Starting binder, a minibinder of 64 residues: SSRRYWEILRELLEVGDDLANGRISREEAVRQMAELIRELVDAGFDEENVLRAVRLAARLLRRA
Target, a DUF7716 domain-containing protein from Rhodobacterales: MIDTTLGDIMENLDRFSWKDWVFIQIEEKISSSSRCLVIDTNEAELGSDNFTPLAAERLGMKEFLSIQDLQGVLKYLAHYQTNASTAAKCAAATYYFEYDAFMPSEMLNRAGFAGGSNS

Let's look at the site first. Its floor is a pair of strands carrying Trp21, Phe23, Glu63, Leu65 and Ser66. Around them lie loops with Trp18, Lys19, Asp40, Asn42, Asn50 and Phe51, then a helical edge with Gln68, Asp69 and Tyr96, and a last loop with Asp100 and Phe102. So we have aromatic surface ringed by charge, much of it negative. The binder lays its first and third helices across this.

Every structure and every change in binding here is computed, not measured, and whether any of these designs really binds is unknown. Each variant is compared with the parent sequence, meaning the best design so far.

## p.Leu56Trp

We begin on the binder's third helix, where Leu56 rests against the target's Trp21. The mutation swaps a mid-sized greasy side chain for a large aromatic one.

Entry for p.Leu56Trp: relative to the parent sequence, binding is predicted to deteriorate. The new Trp56 actually touches more, reaching Trp21, Glu63, Leu65 and Asp69, with a hydrogen bond to Glu63. But the binder's Arg59 loses its salt bridge to Asp69, which may be the cost of the extra bulk. The parent stays.

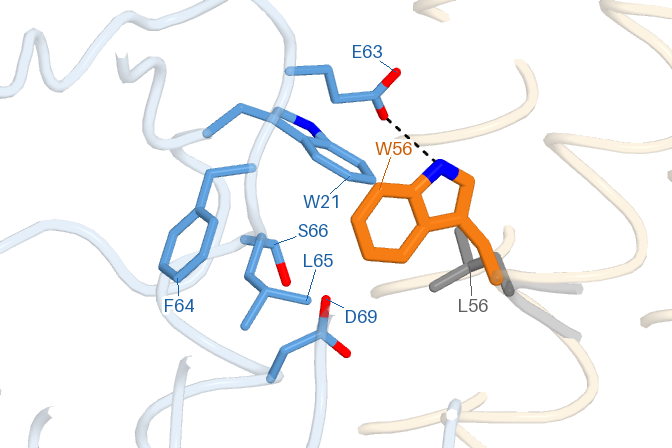
p.Leu56Trp in close-up, with the old side chain gray, the new one orange, and target residues including Trp21, Glu63, Leu65 and Asp69 blue. Throughout, dashed lines are the polar contacts of just the one model drawn; the discussion ignores those that don't recur across predictions.

## p.Arg10Tyr/p.Arg59Glu

Now two arginines change together. On helix 1, Arg10 bridges to the target's Asp40, hydrogen-bonds to the backbone of Lys19 and lies against Lys19 and Asn42. On helix 3, Arg59 forms salt bridges with Asp69 and Asp100 and leans on Tyr96.

With p.Arg10Tyr/p.Arg59Glu, this binder is predicted to grip the target much worse, and the model finds no pose it trusts. Both mutations remove positive charge facing target aspartates, and Glu59 adds a negative one, so lost charge pairing is a likely reason. The pair can't tell us which matters more. We keep the same parent.

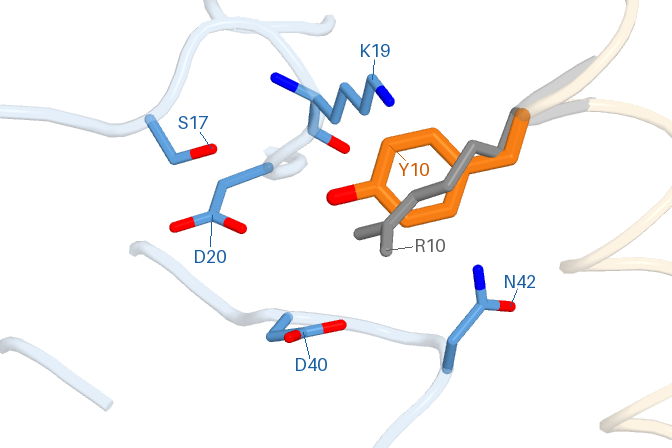
p.Arg10Tyr, laid onto the earlier design's pose, near target residues Lys19, Asp20, Asp40 and Asn42.

## p.Leu9Arg

Back on helix 1, Leu9 sits against the target's Trp21. Here a greasy side chain gives way to a long, positively charged one.

Relative to the parent sequence, p.Leu9Arg probably binds far better, by the model's estimate. Arg9 still covers Trp21 and adds a salt bridge to the target's Glu63. Gaining a charge partner without giving up the aromatic contact is the likely reason. This variant becomes the parent.

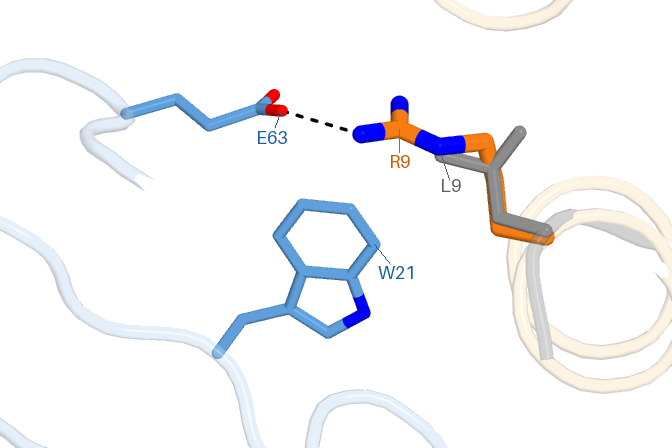
p.Leu9Arg in close-up, with target residues Trp21 and Glu63.

## p.Tyr5Pro/p.Arg63Met

Tyr5, near the start of helix 1, touches the target's Phe51. Arg63, near the end of helix 3, hydrogen-bonds to Gln68 and Tyr96, bridges to Asp69 and lies on Phe102.

Entry for p.Tyr5Pro/p.Arg63Met: binding is expected to deteriorate relative to the parent. Pro5 keeps Phe51, and Met63 lies against Asp69, Gly72, Tyr96 and Phe102. However, methionine can't replace the arginine's salt bridge, and the binder's Arg3 drops hydrogen bonds to the backbone of Thr41 and Asn42. Either mutation could be responsible. The parent is unchanged.

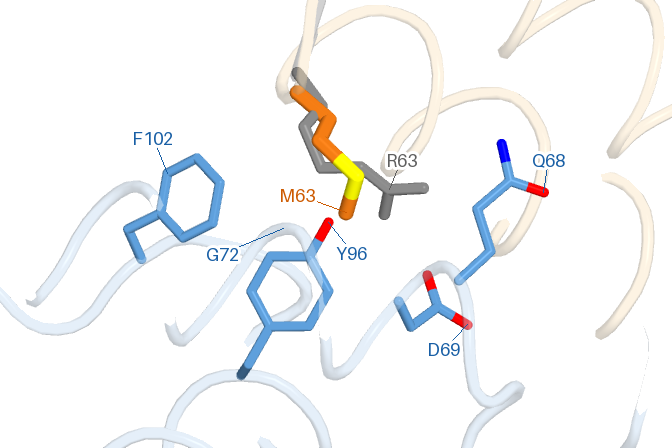
p.Arg63Met in close-up, with target residues Gln68, Asp69, Gly72, Tyr96 and Phe102.

## p.Arg59Tyr

This one takes Arg59 alone, the residue bridging to Asp69 and Asp100 and resting on Tyr96. Tyrosine offers an aromatic ring but no positive charge.

With p.Arg59Tyr, this binder is predicted to grip the target far worse. Again no trustworthy pose emerges, so there are no new contacts to read. Losing the charge that answers two aspartates is the simplest inference. The parent carries on.

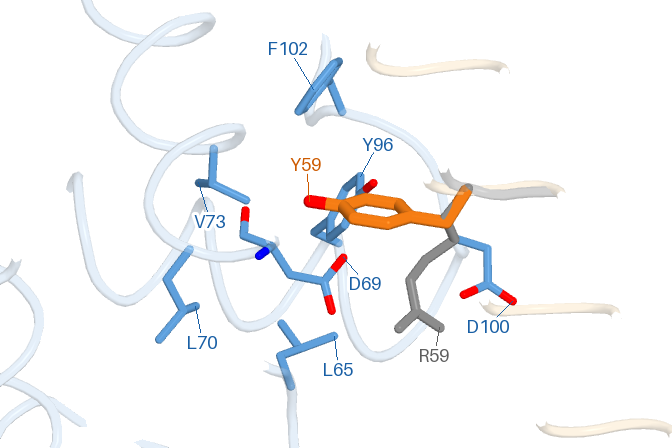
p.Arg59Tyr, laid onto the earlier design's pose, near target residues including Asp69, Tyr96, Asp100 and Phe102.

## p.Arg9Lys/p.Phe45Met

Arg9 lies on the target's Trp21 and bridges to Glu63. Phe45, in a binder loop, touches Phe51. Each mutation is fairly conservative: positive for positive, greasy for greasy.

Relative to the parent sequence, p.Arg9Lys/p.Phe45Met probably binds about the same, according to the prediction. Lys9 retains both Trp21 and the Glu63 bridge, and Met45 still meets Phe51. Preserved charge and greasiness fit that result. The parent holds its place.

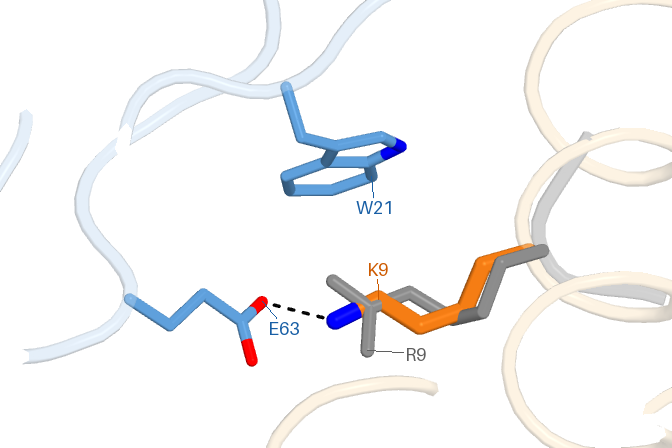
p.Arg9Lys in close-up, with target residues Trp21 and Glu63.

## p.Ser2Pro/p.Asp17Arg

At the start of helix 1, Ser2 touches Asn50 and hydrogen-bonds to its backbone. Further along, Asp17 lies against the target's Trp18, and here its charge is reversed.

Entry for p.Ser2Pro/p.Asp17Arg: relative to the parent, modelled binding persists essentially unchanged. Pro2 keeps touching Asn50 but loses the hydrogen bond, while Arg17 covers both Trp18 and Gln68. Perhaps that loss and that gain offset each other. We don't carry this variant forward.

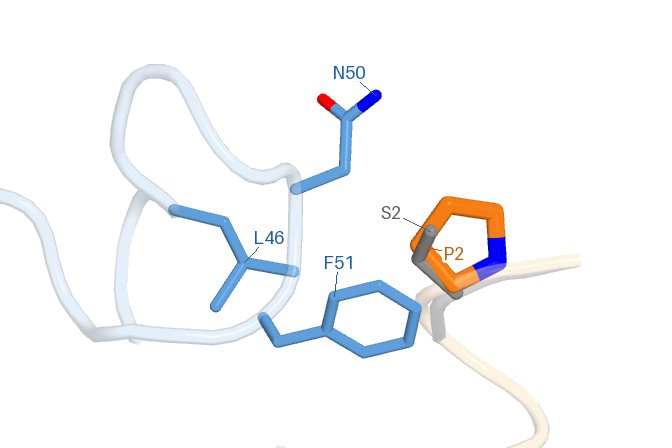
p.Ser2Pro in close-up, with target residues Leu46, Asn50 and Phe51.

## p.Arg63Glu

Position 63 of the binder returns, this time alone. Arg63 hydrogen-bonds to Gln68 and Tyr96, bridges to Asp69 and rests on Phe102; glutamate reverses its charge.

With p.Arg63Glu, this binder is predicted to grip the target far worse. The new side chain still reaches Tyr96 and Phe102, but Gln68 and the Asp69 bridge are gone. A negative charge placed near the target's Asp69 is a likely reason. The parent remains.

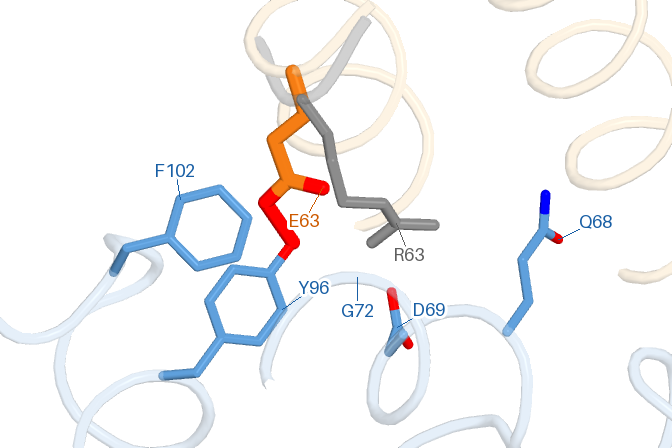
p.Arg63Glu in close-up, with target residues Gln68, Asp69, Gly72, Tyr96 and Phe102.

## p.Asp17Arg/p.Asp46Gly

Asp17 sits on the target's Trp18. Asp46, in a binder loop, makes only marginal contact with Phe51. Both mutations remove a negative charge.

Relative to the parent sequence, p.Asp17Arg/p.Asp46Gly probably binds better, as computed. Arg17 stays on Trp18, and its backbone hydrogen-bonds to Gln68; Gly46 has no steady contact. Elsewhere, though, the salt bridges from Glu14 to Lys19 and from Arg63 to Asp69 disappear. The contacts don't clearly explain the gain, nor which mutation brings it. This is our new parent.

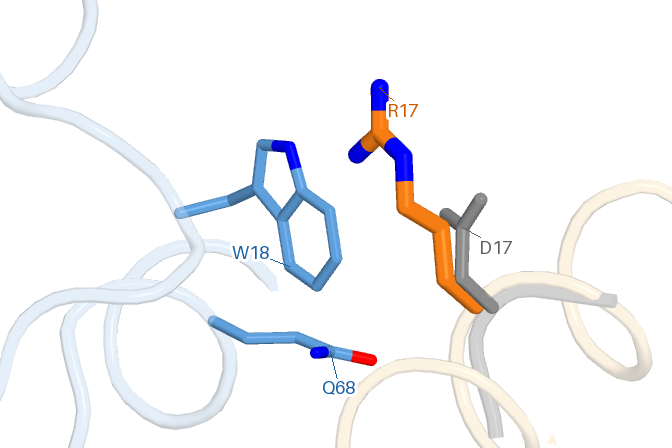
p.Asp17Arg in close-up, with target residues Trp18 and Gln68.

## p.Glu7Ala/p.Arg63Tyr

Glu7 only grazes the target's Asn42. Arg63, in this parent, hydrogen-bonds to Gln68 and lies against Gln68, Gly72 and Phe102.

Entry for p.Glu7Ala/p.Arg63Tyr: binding is predicted to deteriorate relative to the parent. Tyr63 finds Tyr96, Ala101 and Phe102, and hydrogen-bonds to the backbone of Phe102. Ala7 gains a backbone hydrogen bond to Asn42. Yet contacts with Gln68 vanish, both from position 63 and from the backbone of Arg17, which may outweigh the gains. The parent stands.

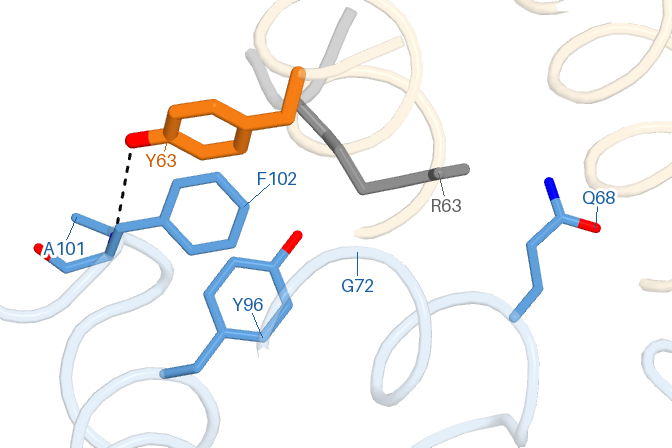
p.Arg63Tyr in close-up, with target residues Gln68, Gly72, Tyr96, Ala101 and Phe102.

## p.Glu14Pro

Glu14 is in the middle of helix 1, its side chain against the target's Trp18. The mutation puts a proline there.

With p.Glu14Pro, this binder is predicted to grip the target much worse. Pro14 still touches Trp18, so the local contact isn't the problem. What goes missing lies at the start of the helix: hydrogen bonds from Ser2 and Arg3 to the backbone of Asn50 and Ala44. Proline fits poorly inside a helix, so a disturbed helix 1 is a fair inference. The parent doesn't change.

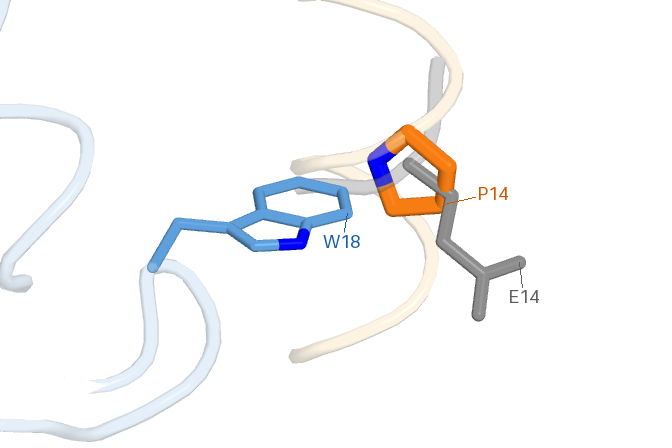
p.Glu14Pro in close-up, with target residue Trp18.

## p.Arg10Asn/p.Leu13Phe

Arg10 pairs with the target's Asp40 and lies on Lys19 and Asn42. Leu13 is buried among Trp18, Lys19, Trp21, Ser66 and Gln68, with a backbone hydrogen bond to Gln68.

Relative to the parent sequence, p.Arg10Asn/p.Leu13Phe probably binds far worse, on the model's reckoning, and no reliable pose comes back. Asparagine has no charge for Asp40, and phenylalanine is bulkier than the leucine it replaces. Either could hurt, and we can't separate them. We stay with the parent.

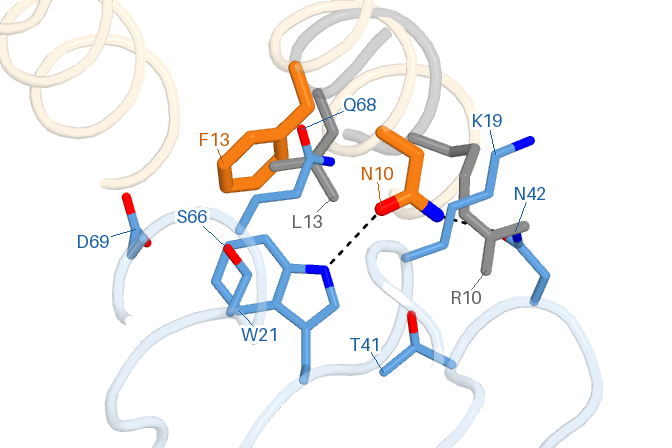
p.Arg10Asn/p.Leu13Phe in close-up, with target residues including Lys19, Trp21, Asn42, Ser66 and Gln68.

## p.Arg10Lys/p.Arg17Met

Arg10 again, with the same Asp40 bridge, now changes to lysine. Arg17, resting on Trp18 with its backbone bonded to Gln68, becomes methionine.

Entry for p.Arg10Lys/p.Arg17Met: relative to the parent, binding is expected to deteriorate. Lys10 still lies on Lys19 and Asn42 but has lost the bridge to Asp40, a plausible reason for the drop. Met17 touches Trp18 and Gln68, so its share is unclear. The parent is kept.

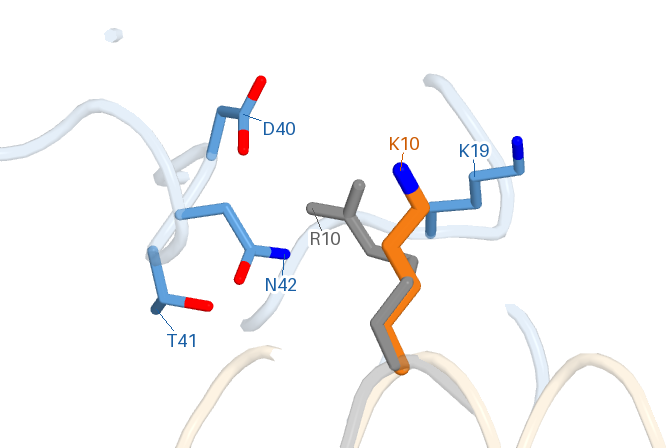
p.Arg10Lys in close-up, with target residues Lys19, Asp40, Thr41 and Asn42.

## p.Leu12Val/p.Arg63Asn

Leu12 has no steady contact with the target. Arg63 hydrogen-bonds to Gln68 and lies on Gln68, Gly72 and Phe102; asparagine is shorter and uncharged, but still polar.

With p.Leu12Val/p.Arg63Asn, this binder is predicted to grip the target better. Asn63 hydrogen-bonds to Tyr96 and to the backbone of Asp100, and touches Tyr96 and Phe102. A small polar group suits those partners, which may help, though Val12 could contribute without touching the target. This variant becomes the parent.

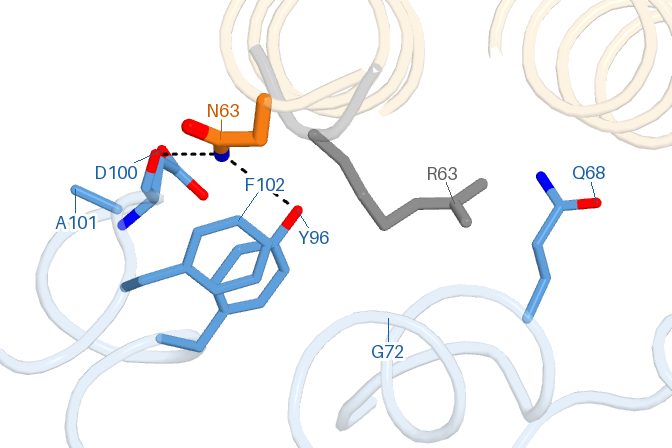
p.Arg63Asn in close-up, with target residues including Gln68, Tyr96, Asp100 and Phe102.

## p.Glu14His

Glu14 is back, still against the target's Trp18. Histidine brings a ring in place of the negative charge.

Relative to the parent sequence, p.Glu14His probably binds about the same, by prediction. His14 keeps the Trp18 contact and nothing else shifts, which suggests that the glutamate's charge matters little here. The parent stays put.

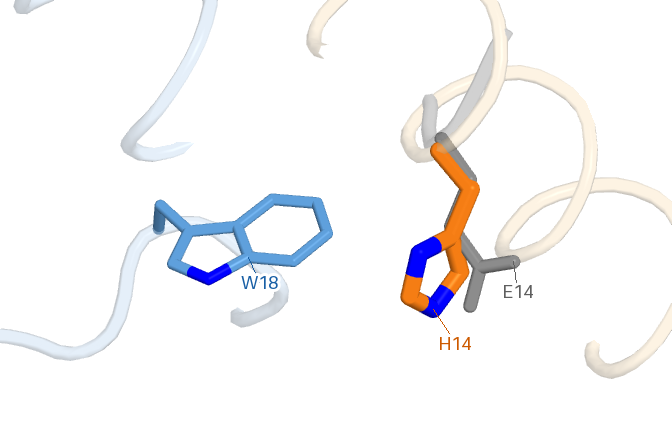
p.Glu14His in close-up, with target residue Trp18.

## p.Ser2His/p.Trp6Leu

Ser2 touches Asn50 and hydrogen-bonds to its backbone. Trp6 covers Trp21, Phe23 and Thr41, and hydrogen-bonds to the backbone of Phe51.

Entry for p.Ser2His/p.Trp6Leu: binding is predicted to deteriorate sharply relative to the parent. His2 reaches Asn50 and Phe51 without the hydrogen bond, and Leu6 touches only Leu46. Leucine is smaller than tryptophan and can't make its hydrogen bond, so position 6 is a likely culprit, though not an isolated one. The parent is retained.

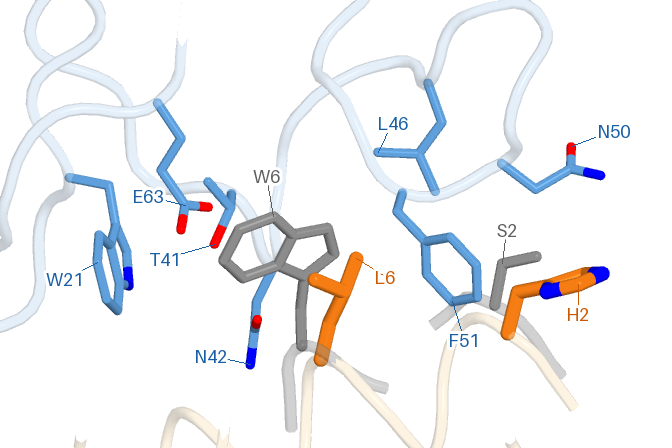
p.Ser2His/p.Trp6Leu in close-up, with target residues including Trp21, Thr41, Asn50 and Phe51.

## p.Arg9Gln/p.Arg17Lys

Arg9 lies on Trp21 and bridges to the target's Glu63. Arg17 lies on Trp18.

With p.Arg9Gln/p.Arg17Lys, this binder is predicted to grip the target far worse. Lys17 keeps Trp18 and adds a backbone hydrogen bond to Gln68. Gln9, uncharged, loses the Glu63 bridge and scarcely meets Trp21, so the likelier weakness is there. The parent survives.

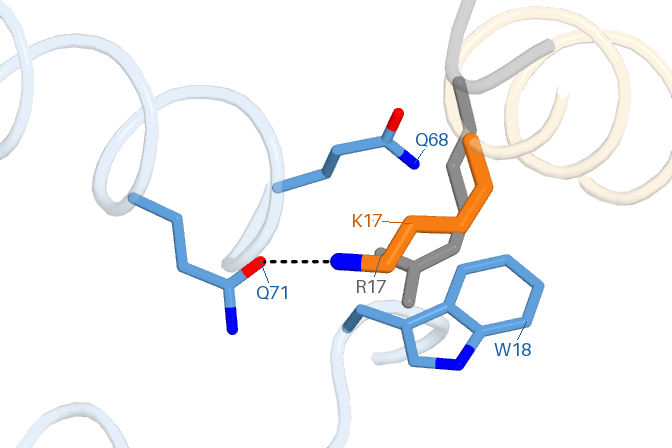
p.Arg17Lys in close-up, with target residues Trp18, Gln68 and Gln71.

## p.Arg10Asp/p.Arg55Asn

Arg10 bridges to Asp40 and hydrogen-bonds to the backbone of Lys19. Arg55, on helix 3, bridges to Asp100.

Relative to the parent sequence, p.Arg10Asp/p.Arg55Asn probably binds far worse, the model suggests. Asp10 keeps only a hydrogen bond to Asn42, and Asn55 touches nothing steadily. Two salt bridges are lost, and Asp10 puts negative charge near the target's Asp40. The parent keeps its place.

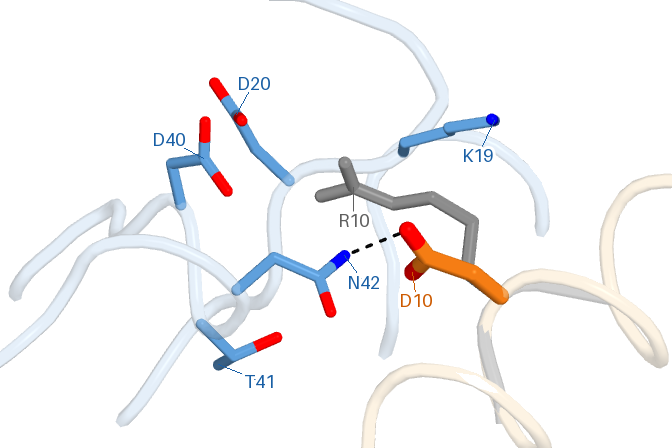
p.Arg10Asp in close-up, with target residues Lys19, Asp20, Asp40, Thr41 and Asn42.

## Where we end up

The best design is the p.Leu12Val/p.Arg63Asn variant, which also carries p.Leu9Arg, p.Asp17Arg and p.Asp46Gly. It is predicted to bind far better than the starting design.

Final binder: SSRRYWEIRREVLEVGRDLANGRISREEAVRQMAELIRELVDAGFGEENVLRAVRLAARLLRNA

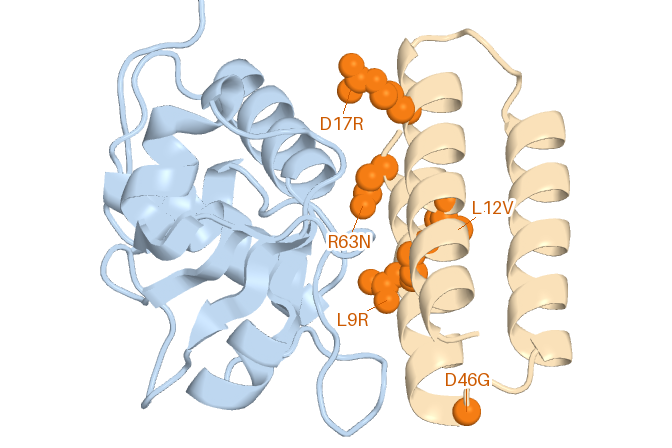
The whole final complex, target pale blue and binder pale orange, with the side chains that differ from the start shown as orange spheres.

## What this target wants from a binder

The predictions favor positive charge opposite the target's acidic residues. Arg59, facing Asp69 and Asp100, is the clearest case: tyrosine alone there costs a great deal. Position 9 wants a long, positive side chain that covers Trp21 and reaches Glu63. Arginine does this, lysine seems to manage, and glutamine appears not to. At position 10, facing Asp40, every replacement of arginine comes out worse, even lysine, though always with a second mutation present.

They also favor keeping Trp6 over Trp21 and Phe23, and Leu13 in its pocket, though neither was tested alone. At position 56, leucine does better than the larger tryptophan.

Position 63 is subtler. Glutamate alone is strongly disfavored, methionine and tyrosine fare worse in company, and asparagine appears in a better pair. So a small polar side chain looks suitable near Tyr96 and Asp100. Position 14 tolerates histidine but not proline, so keep proline out of the middle of helix 1. Arg17 appears in one neutral pair and one improved pair, which makes it acceptable rather than proven.

In short, the predictions favor matching the acids, covering the tryptophans and keeping helix 1 intact. More contacts alone don't guarantee a better design.